# Editing a minibinder against a Priestia thioredoxin domain-containing protein

The surface in question, on a thioredoxin domain-containing protein from Priestia, runs from the end of a helix through a loop and across nearby strands. It mixes hydrophobic side chains with lysines and polar groups.

Target sequence: MTILKGTNENFFTLIKEGITLAYFSNPESEECQTTRTNLEALEKNIGKDIKVVEINGKEEKNVVKKFPVNILPTLILFKNGKIVKSKIGGQPKSQLTQFMSPFI

Starting binder, 91 residues: DAEEQYLFFFFLQSAAALQQRGEVDPEIRGVDLSNHEIAREFFREHRRELRRFVRRHGDKDAVLASREFRRYIRRALREYRGVLARERAAQ

The two are predicted to dock like this:
Amino acid sequence: MTILKGTNENFFTLIKEGITLAYFSNPESEECQTTRTNLEALEKNIGKDIKVVEINGKEEKNVVKKFPVNILPTLILFKNGKIVKSKIGGQPKSQLTQFMSPFI
Amino acid sequence: DAEEQYLFFFFLQSAAALQQRGEVDPEIRGVDLSNHEIAREFFREHRRELRRFVRRHGDKDAVLASREFRRYIRRALREYRGVLARERAAQ
Repeated sequence: MTILKGTNENFFTLIKEGITLAYFSNPESEECQTTRTNLEALEKNIGKDIKVVEINGKEEKNVVKKFPVNILPTLILFKNGKIVKSKIGGQPKSQLTQFMSPFI
Repeated sequence: DAEEQYLFFFFLQSAAALQQRGEVDPEIRGVDLSNHEIAREFFREHRRELRRFVRRHGDKDAVLASREFRRYIRRALREYRGVLARERAAQ
């Protein structure tokens, strides 16, 4: 599984159809780096029909503003463009698994 | 609709911000807002008040800085804790 890069230009297309786990991050934050590592560790458990998208929350202002995302990191789970779950703050693997349930 | 989605998510993010900043009583610091089915139903009772706060200040940072809004969110979190307890008991 590859974590896709979400940008102002492509994010809304990426979430439009299917299941998307959007990860809003500050790439320079240790908490965000740890969460990314935990997401990568779960790649075997995430089916190919779930897209994982990372958004640089310090740079992609149009995306951040739309929701809004006040805190980094933030996880948002989309189904066909609609928000179904969110979780704010860094997450250990067990919490990430629970967050994506029942989609995994 | 787009406005309701914005207000709902703004509510969730504001509550989480106060919890992370330690600006809530210990009893509500751990209240979990991640179940949107329950949270969205609760939010429907609050959408008019949230709309008023957003329109009054016009900017998300200004709204969250408001002492009045922060007090409102703390009260809402306490109410939501009760909703979660009732939902858990019904399981």

On the target, K65 lies in the helix, F67 to I71 form the loop, and T74, I76 and K82 to I88 lie in strands. All structures and binding changes here are computed, not measured in experiments. Each variant edits the best design so far and is compared with it. Edited residues always belong to the binder, which starts without a reliably predicted position on the target.

## Q5->F and S14->A

Both edits replace polar residues in helix 1, where no contacts can yet be assigned. The variant is predicted to bind more weakly. Its placement is also uncertain, so contacts offer no explanation.

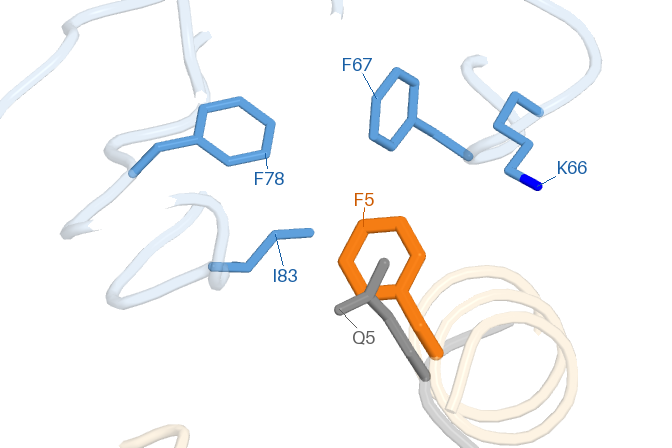
Q5->F, with the old side chain gray, the new one orange, and target K66, F67, F78 and I83 blue. In every panel, a dashed line is a polar contact in that particular model; a bond that most other predictions lack is treated as absent in the text.

## Q13->R and S14->A

Arginine adds a positive charge to helix 1 and alanine removes a hydroxyl, at positions without known partners. Predicted binding is weaker. The binder still has no dependable position from which to infer a cause.

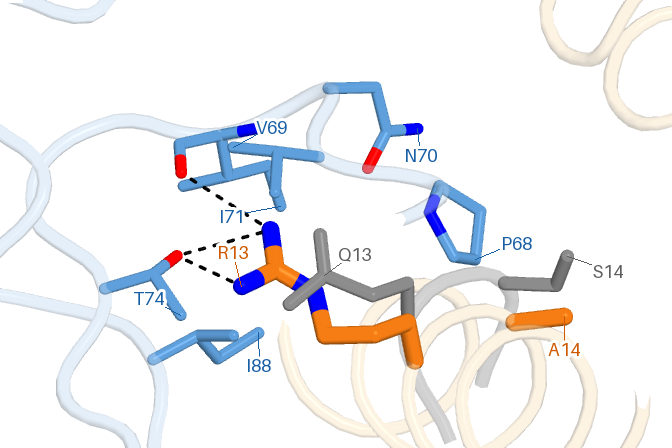
Q13->R and S14->A beside target P68 to I71, T74 and I88.

## Q13->Y and A17->I

Two helix 1 residues with no assignable contacts become bulkier. This variant is predicted to bind more weakly, and how it would meet the target remains unclear.

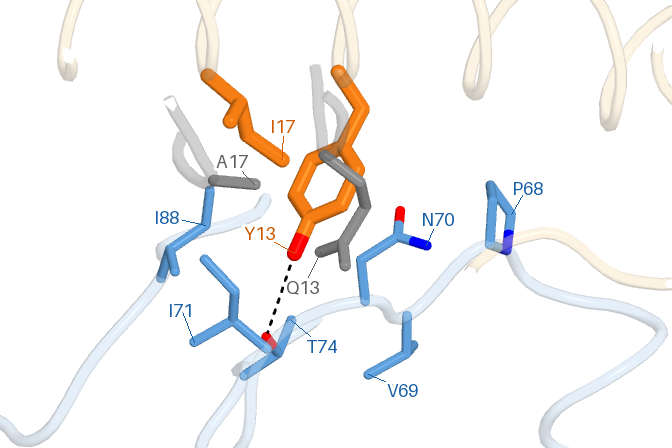
Q13->Y and A17->I beside target P68 to I71, T74 and I88.

## H36->F and K60->Y

Phenylalanine enters helix 2 and tyrosine helix 3, replacing residues whose partners are unknown. Predicted binding is about the same, and the starting design stays. With neither version reliably docked, this says little about either position.

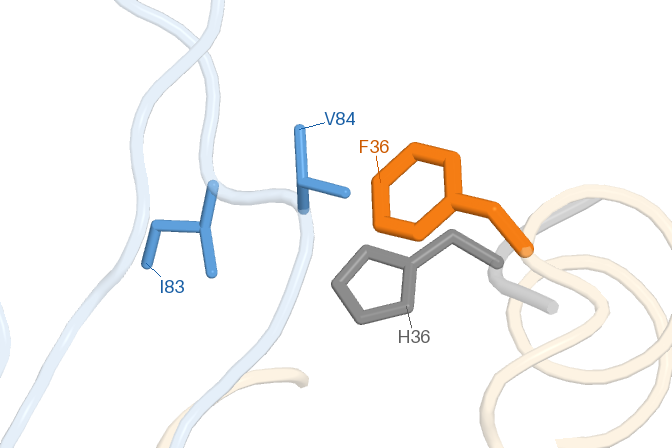
H36->F near target I83 and V84, with the old binder laid onto the new pose.

## F9->R and F10->L

Adjacent phenylalanines in helix 1, neither with established contacts, give way to a charged and an aliphatic side chain. The variant is expected to bind more weakly. Its placement, and therefore the reason, remains unresolved.

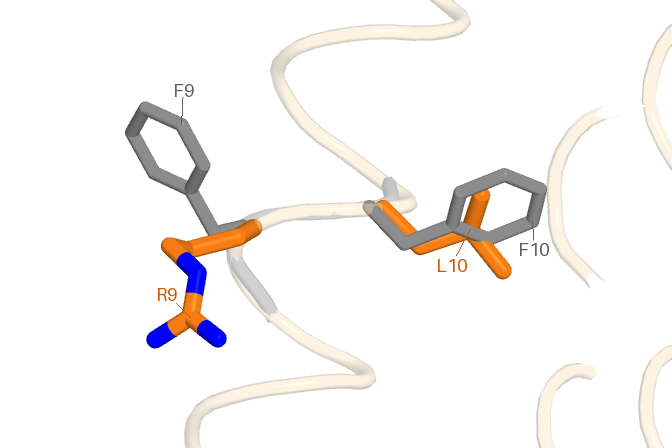
F9->R and F10->L, with the old binder laid onto the new pose and no target residue close enough to draw.

## Q5->E and F9->T

In helix 1, still without defined contacts, an amide becomes an acid and a large ring becomes a small, hydroxyl-bearing side chain. The variant is predicted to bind much more tightly, and both edits are carried forward.

The binder now docks convincingly, with E5 against target I83 and V84 and T9 against target P68. A smaller residue at position 9 may let the helix approach the loop, while glutamate can rest its carbon chain on the strand and leave its charge in water. Neither edit can be credited alone.

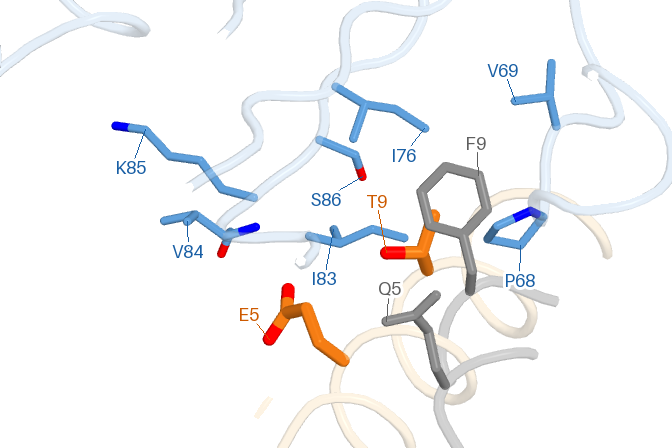
F9->T and Q5->E among target P68, V69, I76 and I83 to S86.

## L12->M and K60->D

Binder L12 only grazes target I88. Binder K60 lies against target K65, F67 and P68, and hydrogen-bonds to N70 and the backbone of V69. With methionine and aspartate in their places, predicted binding is much weaker. The defined docking disappears, plausibly because aspartate has neither lysine's reach nor its hydrogen-bond donor, though methionine may contribute.

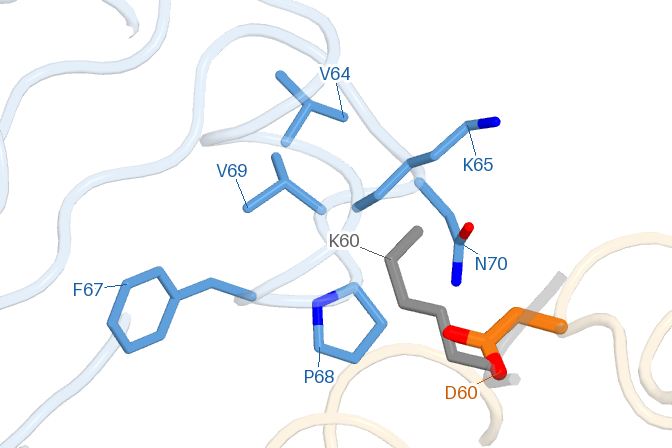
K60->D beside target V64, K65 and F67 to N70.

## S14->T and A16->W

These edits enlarge two helix 1 residues: S14, which brushes target N70, and A16, which rests on target I71. The variant is predicted to bind much more weakly. It can no longer be placed reliably, perhaps because there is little room for added bulk beside the loop.

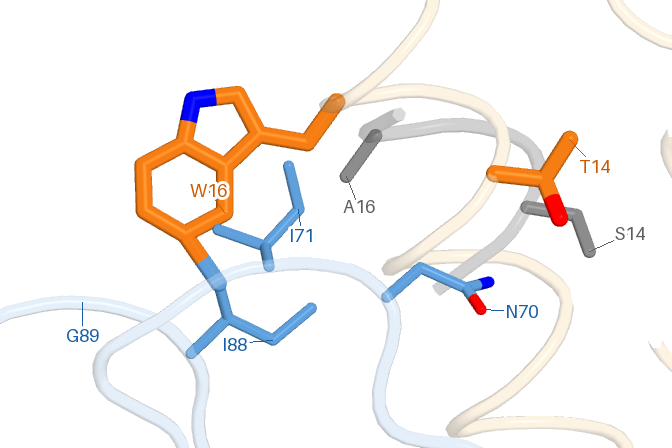
A16->W and S14->T near target N70, I71, I88 and G89.

## A2->S and Q13->T

Binder A2 touches target K82. Further along helix 1, Q13 contacts target P68, V69, N70 and I88, and hydrogen-bonds to T74 and the backbone of N70 and I71. With serine and threonine, the variant is predicted to bind more tightly and becomes the best design so far.

S2 stays against target K82. T13 touches target N70 and I71, and hydrogen-bonds to the backbone of P68 and N70 and to the N70 side chain. Binder A17 shifts from target I71 to N70, and binder H36 meets target K87. A short polar residue may fit the loop more snugly, although serine's share is unknown.

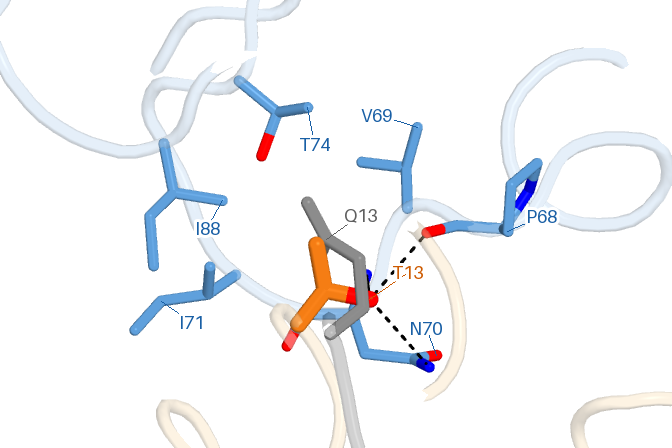
Q13->T beside target P68 to I71, T74 and I88.

## L12->F and L64->Y

Aromatic rings replace L12, now resting on target I88, and L64, which reaches target N70 from helix 3. Predicted binding is much weaker. Y64 keeps its contact, but F12 only skims target I88. Binder T13 gains contact with that isoleucine and loses its hydrogen bond to the target N70 side chain, suggesting that the fit at the loop is disturbed.

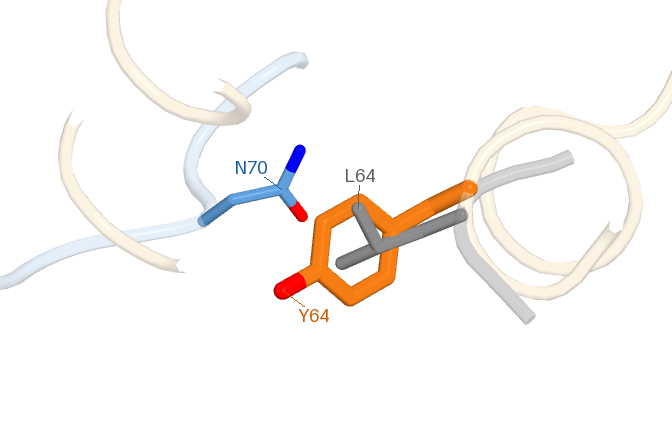
L64->Y beside target N70.

## Y6->W and F53->L

Y6 in helix 1 contacts target F67, P68 and I83, while F53 in helix 2 has no lasting target contact. The tryptophan and leucine variant is predicted to bind more tightly, and both edits are kept.

W6 rests on target P68 alone, L53 remains off the interface, and binder S14 loses a hydrogen bond to target N70. The contacts do not readily explain the gain. A broad indole may cover proline well, or leucine may improve the binder's own packing.

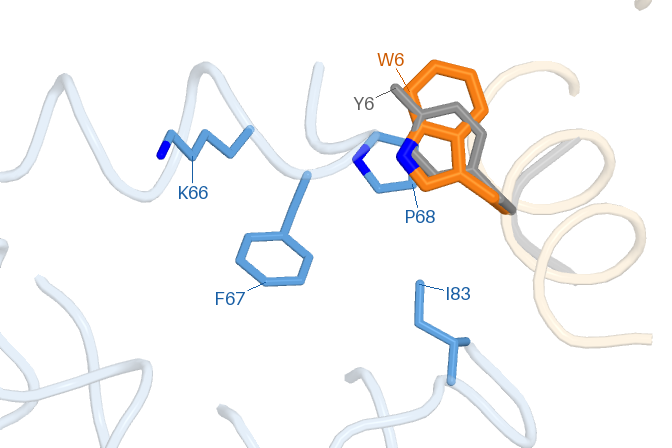
Y6->W near target K66, F67, P68 and I83.

## L50->I and Y72->F

These conservative edits fall in helices 2 and 4, at residues that do not consistently touch the target. Predicted binding is essentially unchanged, and neither is kept. Both new residues stay off the interface, while binder S14 regains its hydrogen bond to target N70 without evident benefit.

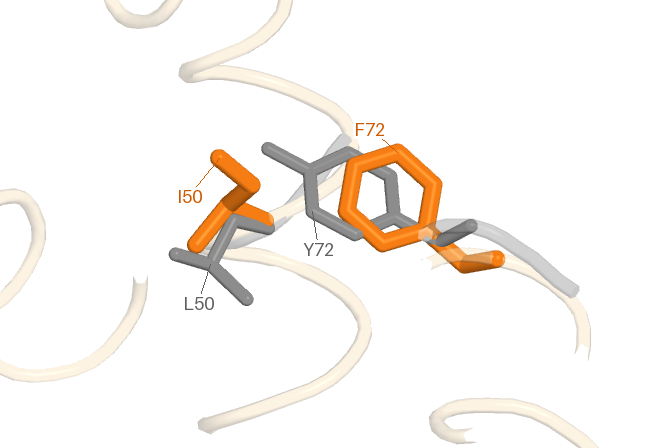
L50->I and Y72->F, with no target residue close enough to draw.

## A39->P and A62->R

Proline and arginine replace alanines in helices 2 and 3, neither in steady contact with the target. The variant is predicted to bind more weakly. The new residues make no steady target contacts either, so the cause may be indirect: proline lacks the backbone hydrogen that helices use for bonding.

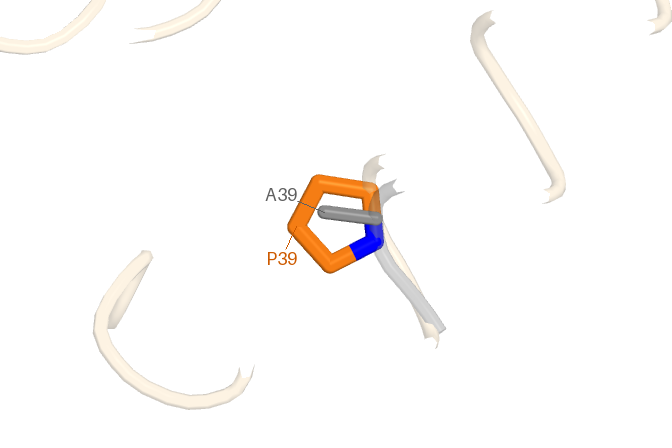
A39->P, with no target residue close enough to draw.

## T9->I and L12->E

Binder T9 touches target P68 and S86 and hydrogen-bonds to the latter, while binder L12 grazes target S86 and I88. With isoleucine and glutamate, the variant is predicted to bind much more weakly.

I9 contacts target P68, I83 and S86 but lacks threonine's hydroxyl. E12 hydrogen-bonds to target S86 and lies on I88. Binder S2 and E5 lose target K82 and V84, respectively. The new bond may not repay the lost one, especially with a charge beside a hydrophobic residue.

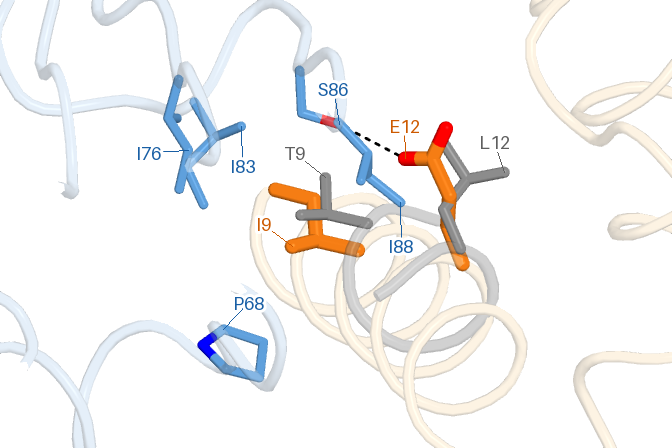
T9->I and L12->E among target P68, I76, I83, S86 and I88.

## E5->W and S14->Q

Larger side chains replace E5, which lies on target I83 and V84, and S14, which lightly touches target N70. Predicted binding is much weaker. The binder loses its well-defined position, possibly through crowding at the strand, the loop or both.

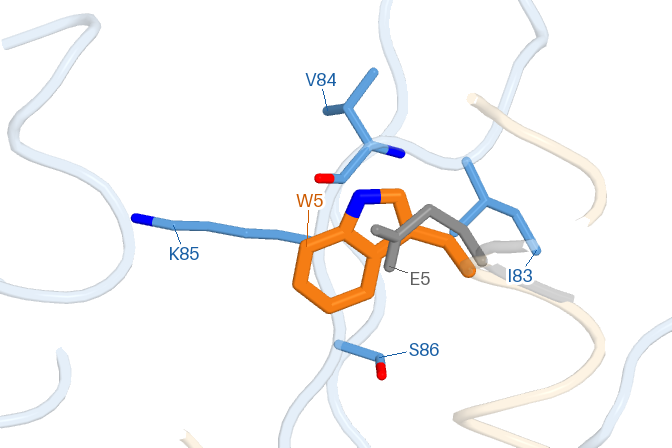
E5->W beside target I83 to S86.

## F10->W and K60->Y

Binder F10 rests on target P68 and N70. Binder K60 touches target K65 and F67 and hydrogen-bonds to N70 and the V69 backbone. With tryptophan and tyrosine, the variant is expected to bind much more weakly.

W10 retains only target P68, and Y60 has no lasting target contact. New contacts from binder E5, W6 and S14 do not compensate. Losing lysine's bonds is a plausible cost; the earlier, neutral variant containing K60->Y had no established interface to lose.

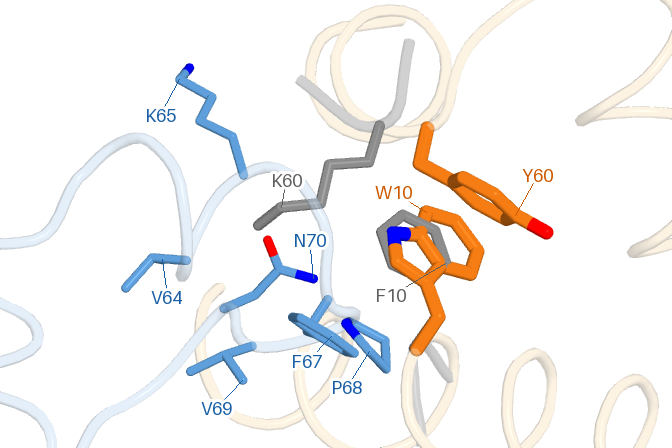
K60->Y and F10->W beside target V64, K65 and F67 to N70.

## E5->V and F10->S

Valine replaces E5, which sits on target I83 and V84, and serine replaces F10, which covers target P68 and N70. Predicted binding is much weaker. V5 keeps both contacts and adds target K85, but S10 scarcely reaches the loop. Binder S2 leaves target K82, and binder K60 loses its hydrogen bond to target N70 as binder S14 gains one. Removing the ring may leave the loop poorly supported.

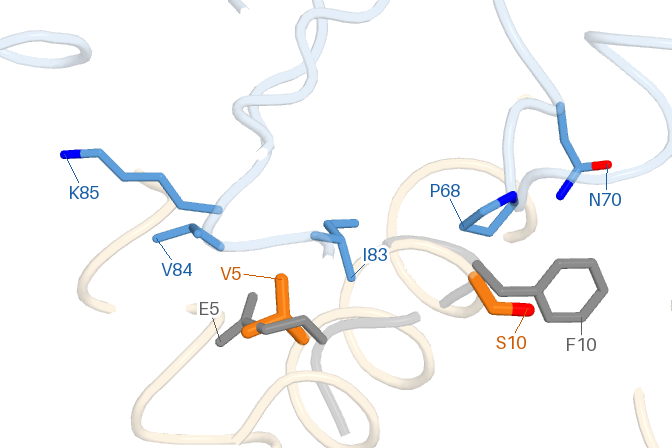
E5->V and F10->S near target P68, N70 and I83 to K85.

## V54->L and A62->R

These edits enlarge residues in helices 2 and 3 that have no persistent target partner. Predicted binding is about the same, so neither is adopted. Both stay off the interface, although binder T13 gains contact with target I88. Arginine's apparent tolerance here points toward proline as the earlier problem, without proving it.

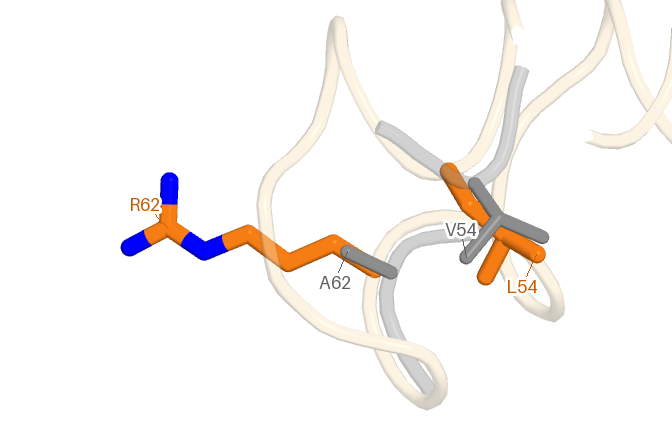
V54->L and A62->R, with no target residue close enough to draw.

## W6->L and L12->I

Leucine replaces W6, which rests on target P68, and isoleucine replaces L12, which brushes target S86 and I88. The variant is predicted to bind much more weakly.

L6 meets target F67 and I83 instead of P68, and I12 lies against target I88. Binder E5 and S14 gain contacts, but binder S2, T9 and F10 lose target K82, P68 and N70, respectively. Helix 1 may have traded its fit on the loop for less useful interactions.

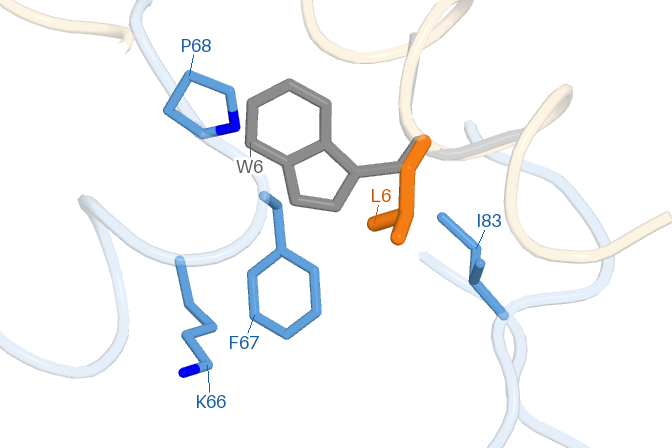
W6->L near target K66, F67, P68 and I83.

## The final design and what the target wants

The best design overall carries A2->S, Q5->E, Y6->W, F9->T, Q13->T and F53->L. It is predicted to bind much more tightly than the start, with a confidently modelled interface.

Final sequence: DSEEEWLFTFFLTSAAALQQRGEVDPEIRGVDLSNHEIAREFFREHRRELRRLVRRHGDKDAVLASREFRRYIRRALREYRGVLARERAAQ

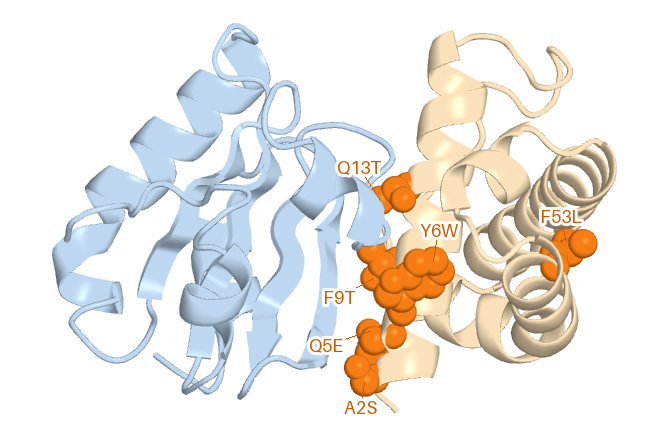
The final complex, with the target pale blue, the binder pale orange and side chains that differ from the start as orange spheres.

The predictions favor a helix that fits closely against the target's loop and reaches the neighboring strand. Aromatic residues at binder positions 6 and 10 cover target P68. Small hydroxyl-bearing residues suit positions 9 and 13, hydrogen-bonding to target S86 and the loop, respectively. Glutamate at position 5 lies along target I83 and V84, with binder S2 on target K82. Binder A16 and Q20 meet target I71, and binder A17 meets target N70.

Beyond that helix, the predictions favor lysine at position 60, a long hydrogen-bond donor that reaches target V69 and N70. In the final model, binder D59 also forms a salt bridge with target K65, and binder H36 touches target K87 and bonds to the target S86 backbone.

Because edits came in pairs, these preferences are inferences. The predictions argue against replacing K60, removing the rings over target P68, adding bulk at positions 14 and 16, or putting proline at position 39. They also favor keeping L12 despite its light contact, since every variant that replaces it is predicted to bind much more weakly.